# Minibinder substitutions against a DUF3846 domain-containing protein

Target, a DUF3846 domain-containing protein from Microbacteriaceae: MVRSIVIPHDPARSPRLRHLATASEFQAAVDGWLEPIEMPTLGVTVYVNEAARREHHPINCRAMALWWLYSAEPTEYPIFLGDVVLTGTGAEEDEVLLEQIVRDVFEEREFVVQVMPHGRGPWQDSFARFTDVFDAATWCMLLVSTLRPGAGVRLQSRAPERDGSARHDRGGDALW

Starting binder, 67 residues: PRAMKSLEILNYFVIIMIEPMIKKLKKELKKLEEDDDDDPEYKEEIKEKLKFLEKLLKSMKERAEER

The two are predicted to dock like this:
């Protein structure tokens, strides 16, 4: 039994946190036979349908954006088609990143897009805020395409304020 | 595994990601303008997001036409 994040390709369907145990359960989640895409530096395995290209499954934009967000220095990306399942590799250190992704996807949070337009100096809040990590990650992908080489873009995650409380700084949101 | 270079992925997915985001934001803005009620800062944030996205989309389409 492995804790997994099911991300449908259809943006109208919500991601789901599942506890999958059998090959049948993984196969049902991607609607077919499994193809693993192992990302050891990320500590995550992404399962896709092995026939997704042949069967013309749509691009999974949320999976692409999320993978981009958590990649340290991406030079090449797999293309994720159809419904996908993200899971840890079972190593203890890999479960830390999976837990961060689970919190970012499923907990109620505010994401602030920060920029470092000259590649140095303090991170600056931009005007852009989101409650959906996939929208926030997509925004960051778009923003970085307009900035000078070497500029920084990141997300800062904050708990929603209740009654004027100071914004909360979580240990994981500065580690993107 | 099938892979694309980081820059190619960025260019390829920018166009397919922009239009749904614009549509979503326009729907939200219309809803807020019908209320014409609260949160002028949020309304302005949506307008600024739309301005950025529409400018970027236009730029990306022009580059595609030049090829």
């Amino acid at each position: 039994m492995v804790r997994s994040i099911v991300i449908p390709h259809d943006p109208a369907r919500s991601p789901r946190l599942r506890h999958l145990a059998t090959a049948s359960e993984f196969q049902a989640a991607v609607d077919g036979w499994l193809e693993p895409i192992e990302m050891p530096t990320l500590g995550v395995t992404v399962y896709v349908n092995e026939a997704a290209r042949r069967e013309h499954h749509p691009i999974n934009c949320r999976a692409m954006a999320l993978w981009w967000l958590y990649s340290a220095e991406p030079t090449e990306y797999p293309i994720f088609l159809g419904d996908v399942v993200l899971t840890g590799t079972g190593a203890e250190e890999d479960e830390v990143l999976l837990e961060q992704i689970v919190r970012d996807v499923f907990e109620e949070r505010e994401f602030v897009v920060q920029v470092m337009p000259h590649g140095r100096g303090p991170w600056q809040d931009s005007f852009a805020r989101f409650t959906d990590v996939f929208d926030a990650a997509t925004w960051c992908m778009l923003l970085v395409s307009t900035l000078r080489p070497g500029a920084g873009v990141r997300l800062q995650s904050r708990a929603p304020e209740r009654d004027g409380s100071a914004r909360h700084d979580r240990g994981g949101d500065a580690l993107w | 595994p099938r892979a694309m270079k980081s820059l190619e992925i960025l260019n390829y997915f920018v166009i397919i990601m922009i239009e749904p985001m614009i549509k979503k934001l326009k729907k939200e803005l219309k809803k807020l303008e019908e209320d014409d009620d609260d949160d002028p800062e949020y309304k302005e944030e949506i307008k600024e997001k739309l301005k950025f996205l529409e400018k970027l989309l236009k730029s990306m389409k022009e580059r595609a036409e030049e090829r």

The site centers on a target helix bearing Asp135, Thr138, Trp139, Met141 and Leu142, together with a loop around Phe127 and the stretch from Ile59 to Ile79. The binder meets it with an N-terminal loop and two helices. All structures and binding outcomes here come from computation, and none from measurement.

## p.Phe13Val

Binder Phe13, in the first helix, rests against target Ile59 and Met64. Replacing it with valine is computed to be favorable, and the substitution is carried forward. Val13 keeps only the Met64 contact and the pose shifts, so the smaller side chain may let the helix settle better.

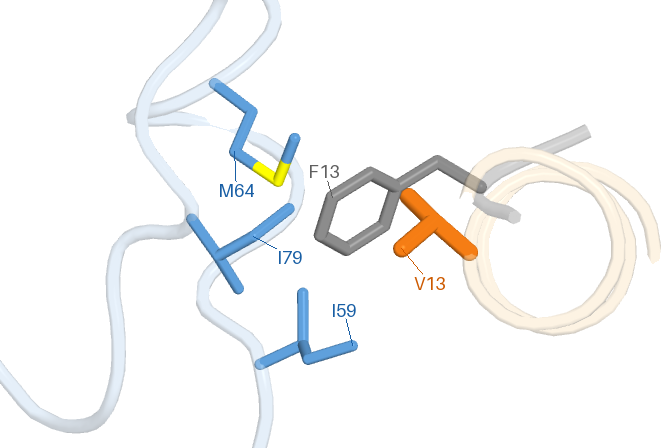
p.Phe13Val beside target Ile59, Met64 and Ile79, with the old side chain gray, the new one orange and target residues blue. In every panel, a dashed line is a polar contact in that particular model; the text follows the consensus of the predictions, so the two can differ.

## p.Pro1Met/p.Met17Lys/p.Ile18Ala/p.Lys49Phe

In the best design so far, Pro1 has no steady partner, Met17 touches target Cys61, Thr138 and Met141, and Ile18 meets target Leu142. Binder Lys49, in the second helix, lies against target Phe127, Ala128, Phe130 and Trp139 and hydrogen-bonds to the Arg129 backbone.

The variant is computed to be strongly unfavorable. It docks differently, with Phe49 on target Ile59, Cys61 and Met64, Ala18 on target Pro74, and its own Met1 and Lys17 unengaged. Disturbing both helices at once probably undermines the original arrangement.

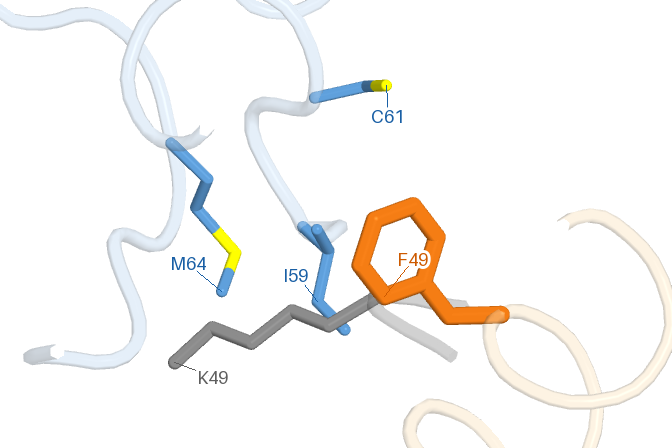
p.Lys49Phe near target Ile59, Cys61 and Met64, with the old binder overlaid on the new pose.

## p.Ile18Leu

Binder Ile18 contacts target Leu142 from the first helix. Its isomer leucine is computed to be unfavorable. Leu18 reaches the same partner in a shifted pose, so the contacts alone do not explain the loss.

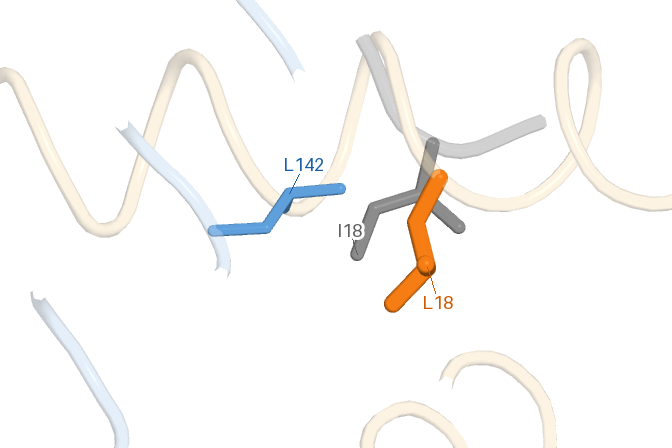
p.Ile18Leu beside target Leu142.

## p.Pro1Ser

Pro1, at the tip of the binder's loop, makes no lasting target contact. Serine here is computed to be neutral and is not adopted. The pose shifts, but Ser1 is equally unengaged, which may be why it matters so little.

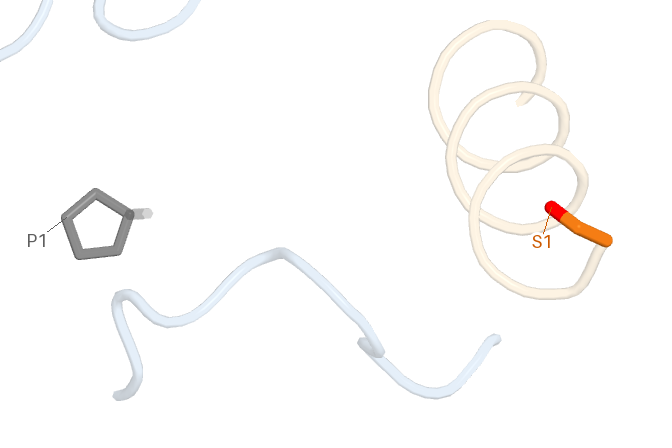
p.Pro1Ser, with the old binder overlaid on the new pose.

## p.Met21Arg

Binder Met21, in the first helix, sits against target Asp135 and Thr138. The change to arginine is computed to be strongly unfavorable, and the binder can no longer be placed reliably. Although the aspartate offers an opposite charge, this spot may need methionine's flexible, nonpolar shape more than a salt bridge.

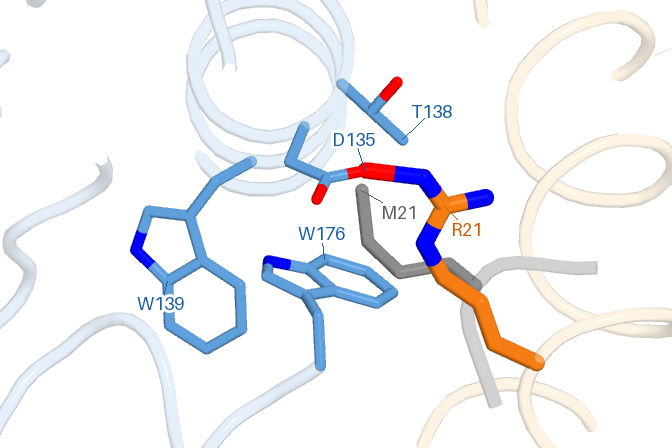
p.Met21Arg with target Asp135, Thr138, Trp139 and Trp176.

## p.Ala3Ser/p.Met4Arg/p.Met17Asn/p.Phe52Met

In the binder's loop, Ala3 has no steady partner, while Met4 touches target Trp68 and Met141. Binder Met17 meets target Cys61, Thr138 and Met141, and second-helix Phe52 covers target Trp139, Leu142, Leu143 and Thr146.

Together the substitutions are computed to be unfavorable. Ser3 grazes target Thr75, Arg4 disengages, Asn17 loses target Met141, and Met52 reaches only target Phe127 and Trp139. In the shifted pose, binder Ile18 also leaves target Leu142. Lost hydrophobic packing plausibly outweighs some new loop contacts.

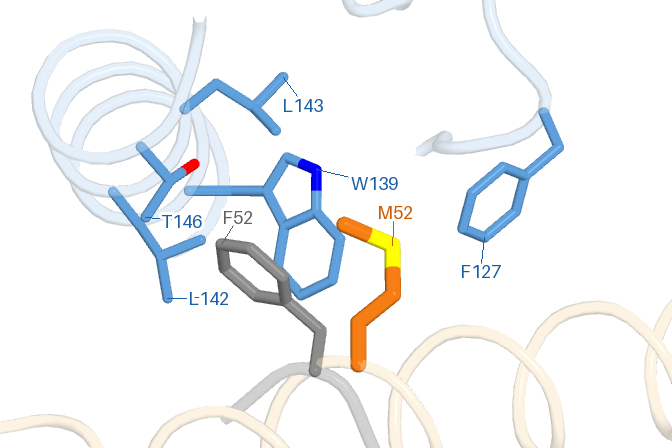
p.Phe52Met with target Phe127, Trp139, Leu142, Leu143 and Thr146.

## p.Met4Ala/p.Ile16Met/p.Glu45Asn/p.Glu48Gln

Binder Met4 lies on target Trp68 and Met141, and Ile16 skims target Ile59 and Cys61. Second-helix Glu45 and Glu48 both touch target Phe127, with Glu45 also hydrogen-bonding to the target's Arg129 backbone.

This combination is computed to be unfavorable. Met16 and Gln48 keep the same partners, Asn45 bonds to the target's Phe127 backbone, and Ala4 loses contact. As the pose shifts, binder Phe52 slips off target Leu142 and Thr146. Reduced packing in either region could be responsible.

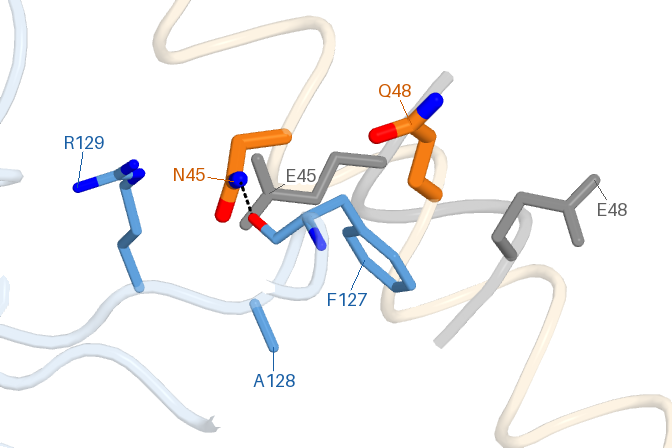
p.Glu45Asn/p.Glu48Gln beside target Phe127, Ala128 and Arg129.

## p.Val14Ile

Binder Val14, in the first helix, leans on target Leu142. Enlarging it to isoleucine is computed to be neutral, so valine stays. Ile14 only brushes that leucine, suggesting that the extra carbon adds no useful packing.

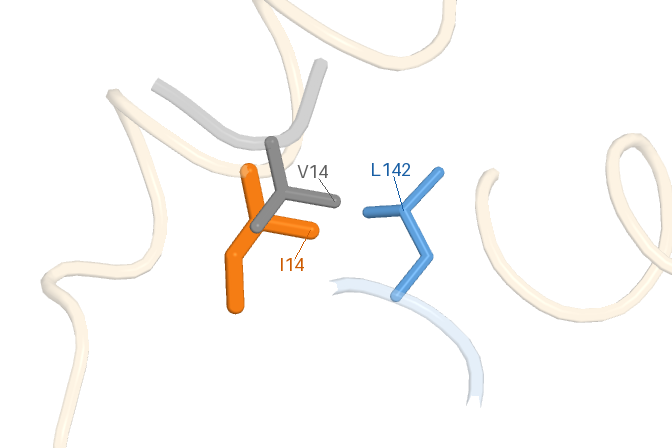
p.Val14Ile beside target Leu142.

## p.Met4Thr/p.Lys5Ile/p.Leu10Phe/p.Met17Arg

Along the binder's loop, Met4 contacts target Trp68 and Met141, Lys5 grazes target Val144, and Leu10 grazes target Met141. Binder Met17 sits among target Cys61, Thr138 and Met141.

The set is computed to be strongly unfavorable. In a shifted pose, Thr4 and Phe10 make only glancing contacts, Ile5 finds target Tyr77 and Ile79, and binder Leu56 loses target Thr146. Arg17 gains a salt bridge to target Asp135 but gives up Met141. The new charge pair apparently cannot offset the combined losses.

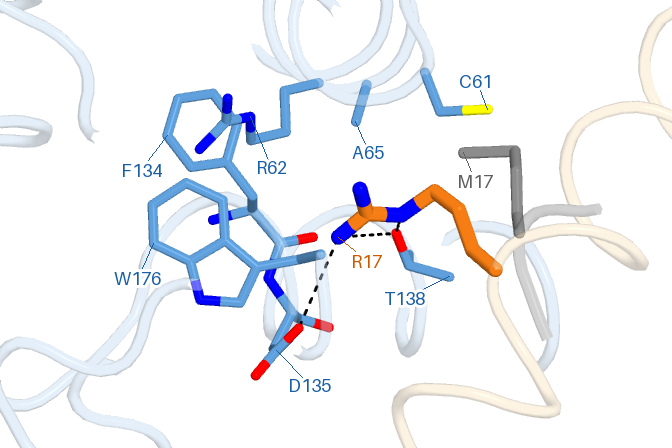
p.Met17Arg among target residues including Cys61, Asp135 and Thr138.

## p.Lys49Trp

Binder Lys49 runs along target Phe127, Ala128, Phe130 and Trp139 and bonds to the Arg129 backbone. Tryptophan in its place is computed to be strongly unfavorable, with no dependable pose. Lysine offers a slender hydrocarbon stem for the aromatic rings and a polar tip for the backbone, a combination that a bulky, rigid ring probably cannot reproduce.

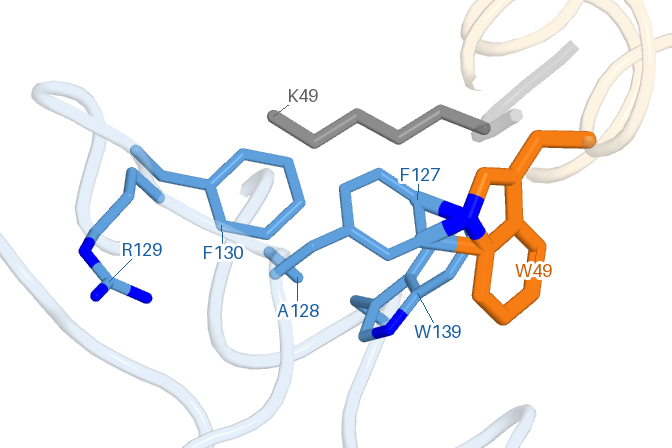
p.Lys49Trp with target Phe127, Ala128, Arg129, Phe130 and Trp139.

## p.Leu10Gln/p.Ile16Glu/p.Pro40Lys/p.Glu45Ala

Binder Leu10 lightly touches target Met141, and Ile16 skims target Ile59 and Cys61. In the second helix, Pro40 has no steady partner, while Glu45 contacts target Phe127 and bonds to the Arg129 backbone.

This variant is computed to be favorable and becomes the best design so far. Gln10 makes a backbone hydrogen bond with target Tyr77, Glu16 rests on target Ile59, Lys40 stays free, and Ala45 just brushes target Phe127. Binder Val14 loses target Leu142, but the loop gains contacts: Arg2 with target Ala72, Met4 with target Val153, and Lys5 with target Trp68. A better-seated loop may explain the gain, though no single substitution can be credited.

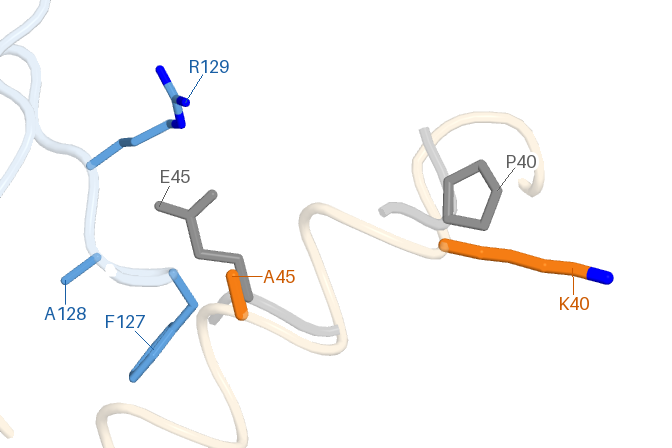
p.Pro40Lys/p.Glu45Ala with target Phe127, Ala128 and Arg129.

## p.Lys5Met/p.Ile9Asp/p.Glu16Ile/p.Leu53Trp

Binder Lys5 now has a backbone hydrogen bond to target Trp68, a salt bridge to Glu73 and contact with Pro74. Binder Ile9 nestles against target Trp68, Tyr77 and Met141, Glu16 meets target Ile59, and second-helix Leu53 meets target Trp139.

Changing all four is computed to be strongly unfavorable, and no reliable pose emerges. Possible causes include the lost salt bridge, a charged Asp9 in nonpolar surroundings and crowding by Trp53.

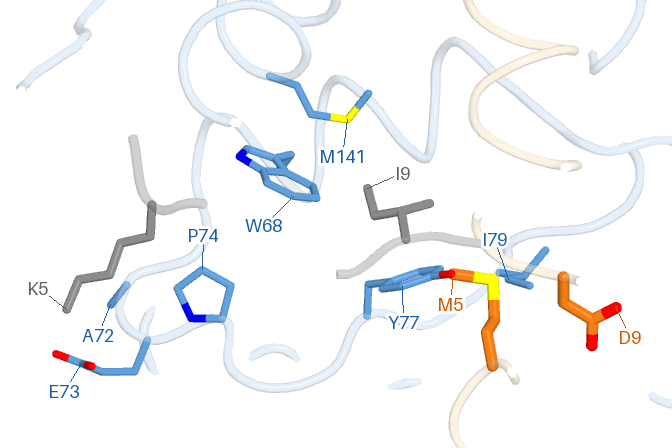
p.Lys5Met/p.Ile9Asp overlaid on the earlier pose, near target residues including Trp68, Glu73, Tyr77 and Met141.

## p.Ala3Leu/p.Ile18Phe/p.Met21Ile/p.Leu53Asn

Binder Ala3, Ile18 and Leu53 touch target Trp123, Leu142 and Trp139, respectively. Binder Met21 fits among target Phe130, Asp135, Thr138 and Trp139.

The result is computed to be strongly unfavorable, leaving the binder's placement uncertain. Added bulk at positions 3 and 18, branching at 21 or polarity at 53 could each spoil the fit.

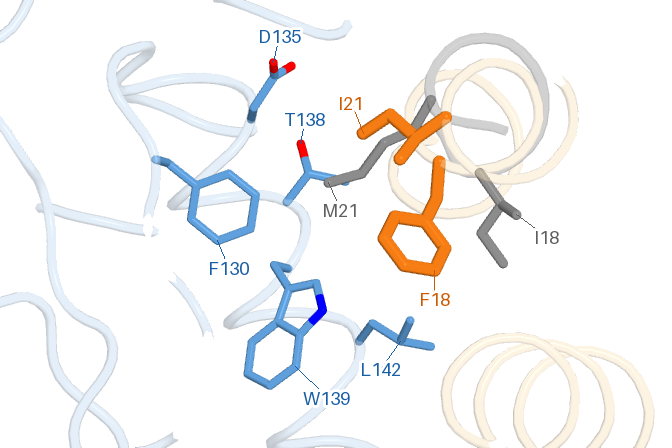
p.Ile18Phe/p.Met21Ile with target Phe130, Asp135, Thr138, Trp139 and Leu142.

## p.Pro1Ser/p.Arg2Met/p.Lys49Tyr/p.Phe52Met

Binder Pro1 now contacts target Arg154, and Arg2 contacts target Ala72. Binder Lys49 holds target Phe127 through Phe130 and Trp139, while Phe52 covers target Trp139, Leu142, Leu143 and Thr146.

These substitutions are computed to be strongly unfavorable and yield no trustworthy pose. That fits poor tolerance of rings at binder position 49, although the other changes may contribute.

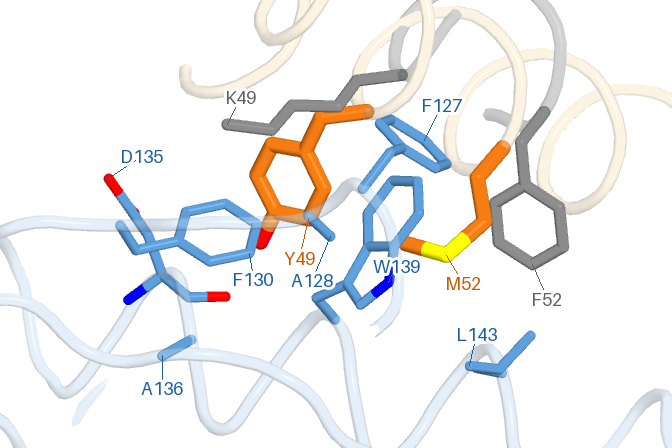
p.Lys49Tyr/p.Phe52Met overlaid on the earlier pose, near target residues including Phe127, Phe130, Trp139 and Leu143.

## p.Phe52Met

Binder Phe52 spans target Trp139, Leu142, Leu143 and Thr146. On its own, methionine here is computed to be strongly unfavorable. Met52 touches only target Phe127 and Trp139, the pose shifts, and the binder's first three residues lose their partners. The broad phenyl ring likely steadies the binder on the target helix in a way a flexible chain cannot.

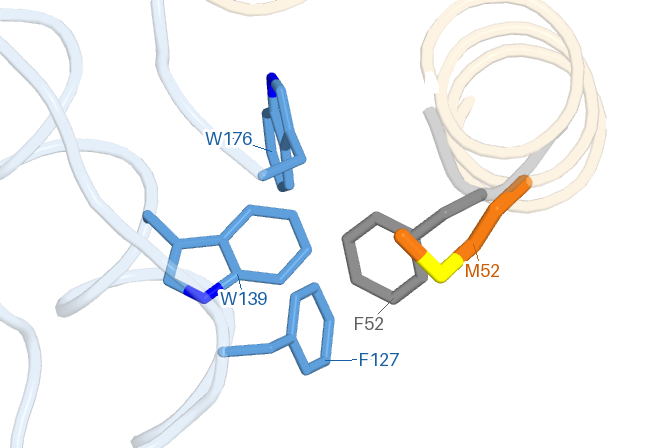
p.Phe52Met with target Phe127, Trp139 and Trp176, the old binder overlaid on the new pose.

## The resulting design

The best design overall carries p.Leu10Gln/p.Phe13Val/p.Ile16Glu/p.Pro40Lys/p.Glu45Ala. It is computed to be far more favorable than the start, and its interface is predicted with confidence.

Final sequence: PRAMKSLEIQNYVVIEMIEPMIKKLKKELKKLEEDDDDDKEYKEAIKEKLKFLEKLLKSMKERAEER

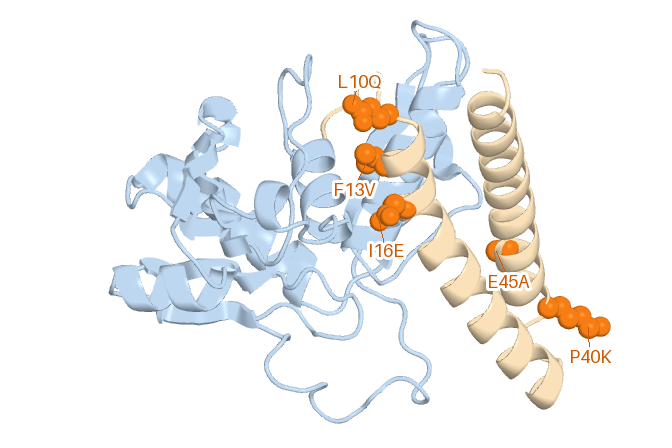
The whole final complex, with the target pale blue, the binder pale orange and side chains that differ from the start as orange spheres.

## What this target wants from a binder

The predictions favor closely fitted, mostly nonpolar packing around target Trp139 and Leu142. Single substitutions support an aromatic ring at binder position 52, slender lysine at 49, flexible methionine at 21 and isoleucine over leucine at 18. Binder Met17, Leu53 and Leu56 extend this surface, and Lys24 pairs with target Asp132 and Asp135, though none of these is tested alone.

They also favor valine over phenylalanine at binder position 13 and, apparently, a well-seated loop, with hydrophobic Met4 and Ile9 against target Trp68, Lys5 paired with target Glu73, and Gln10 bonded to target Tyr77. The changes to avoid in the binder are rings at 49, methionine at 52 and arginine at 21. Polar or charged residues at 17 and replacements of Met4 also fare poorly, although that evidence comes only from combined substitutions.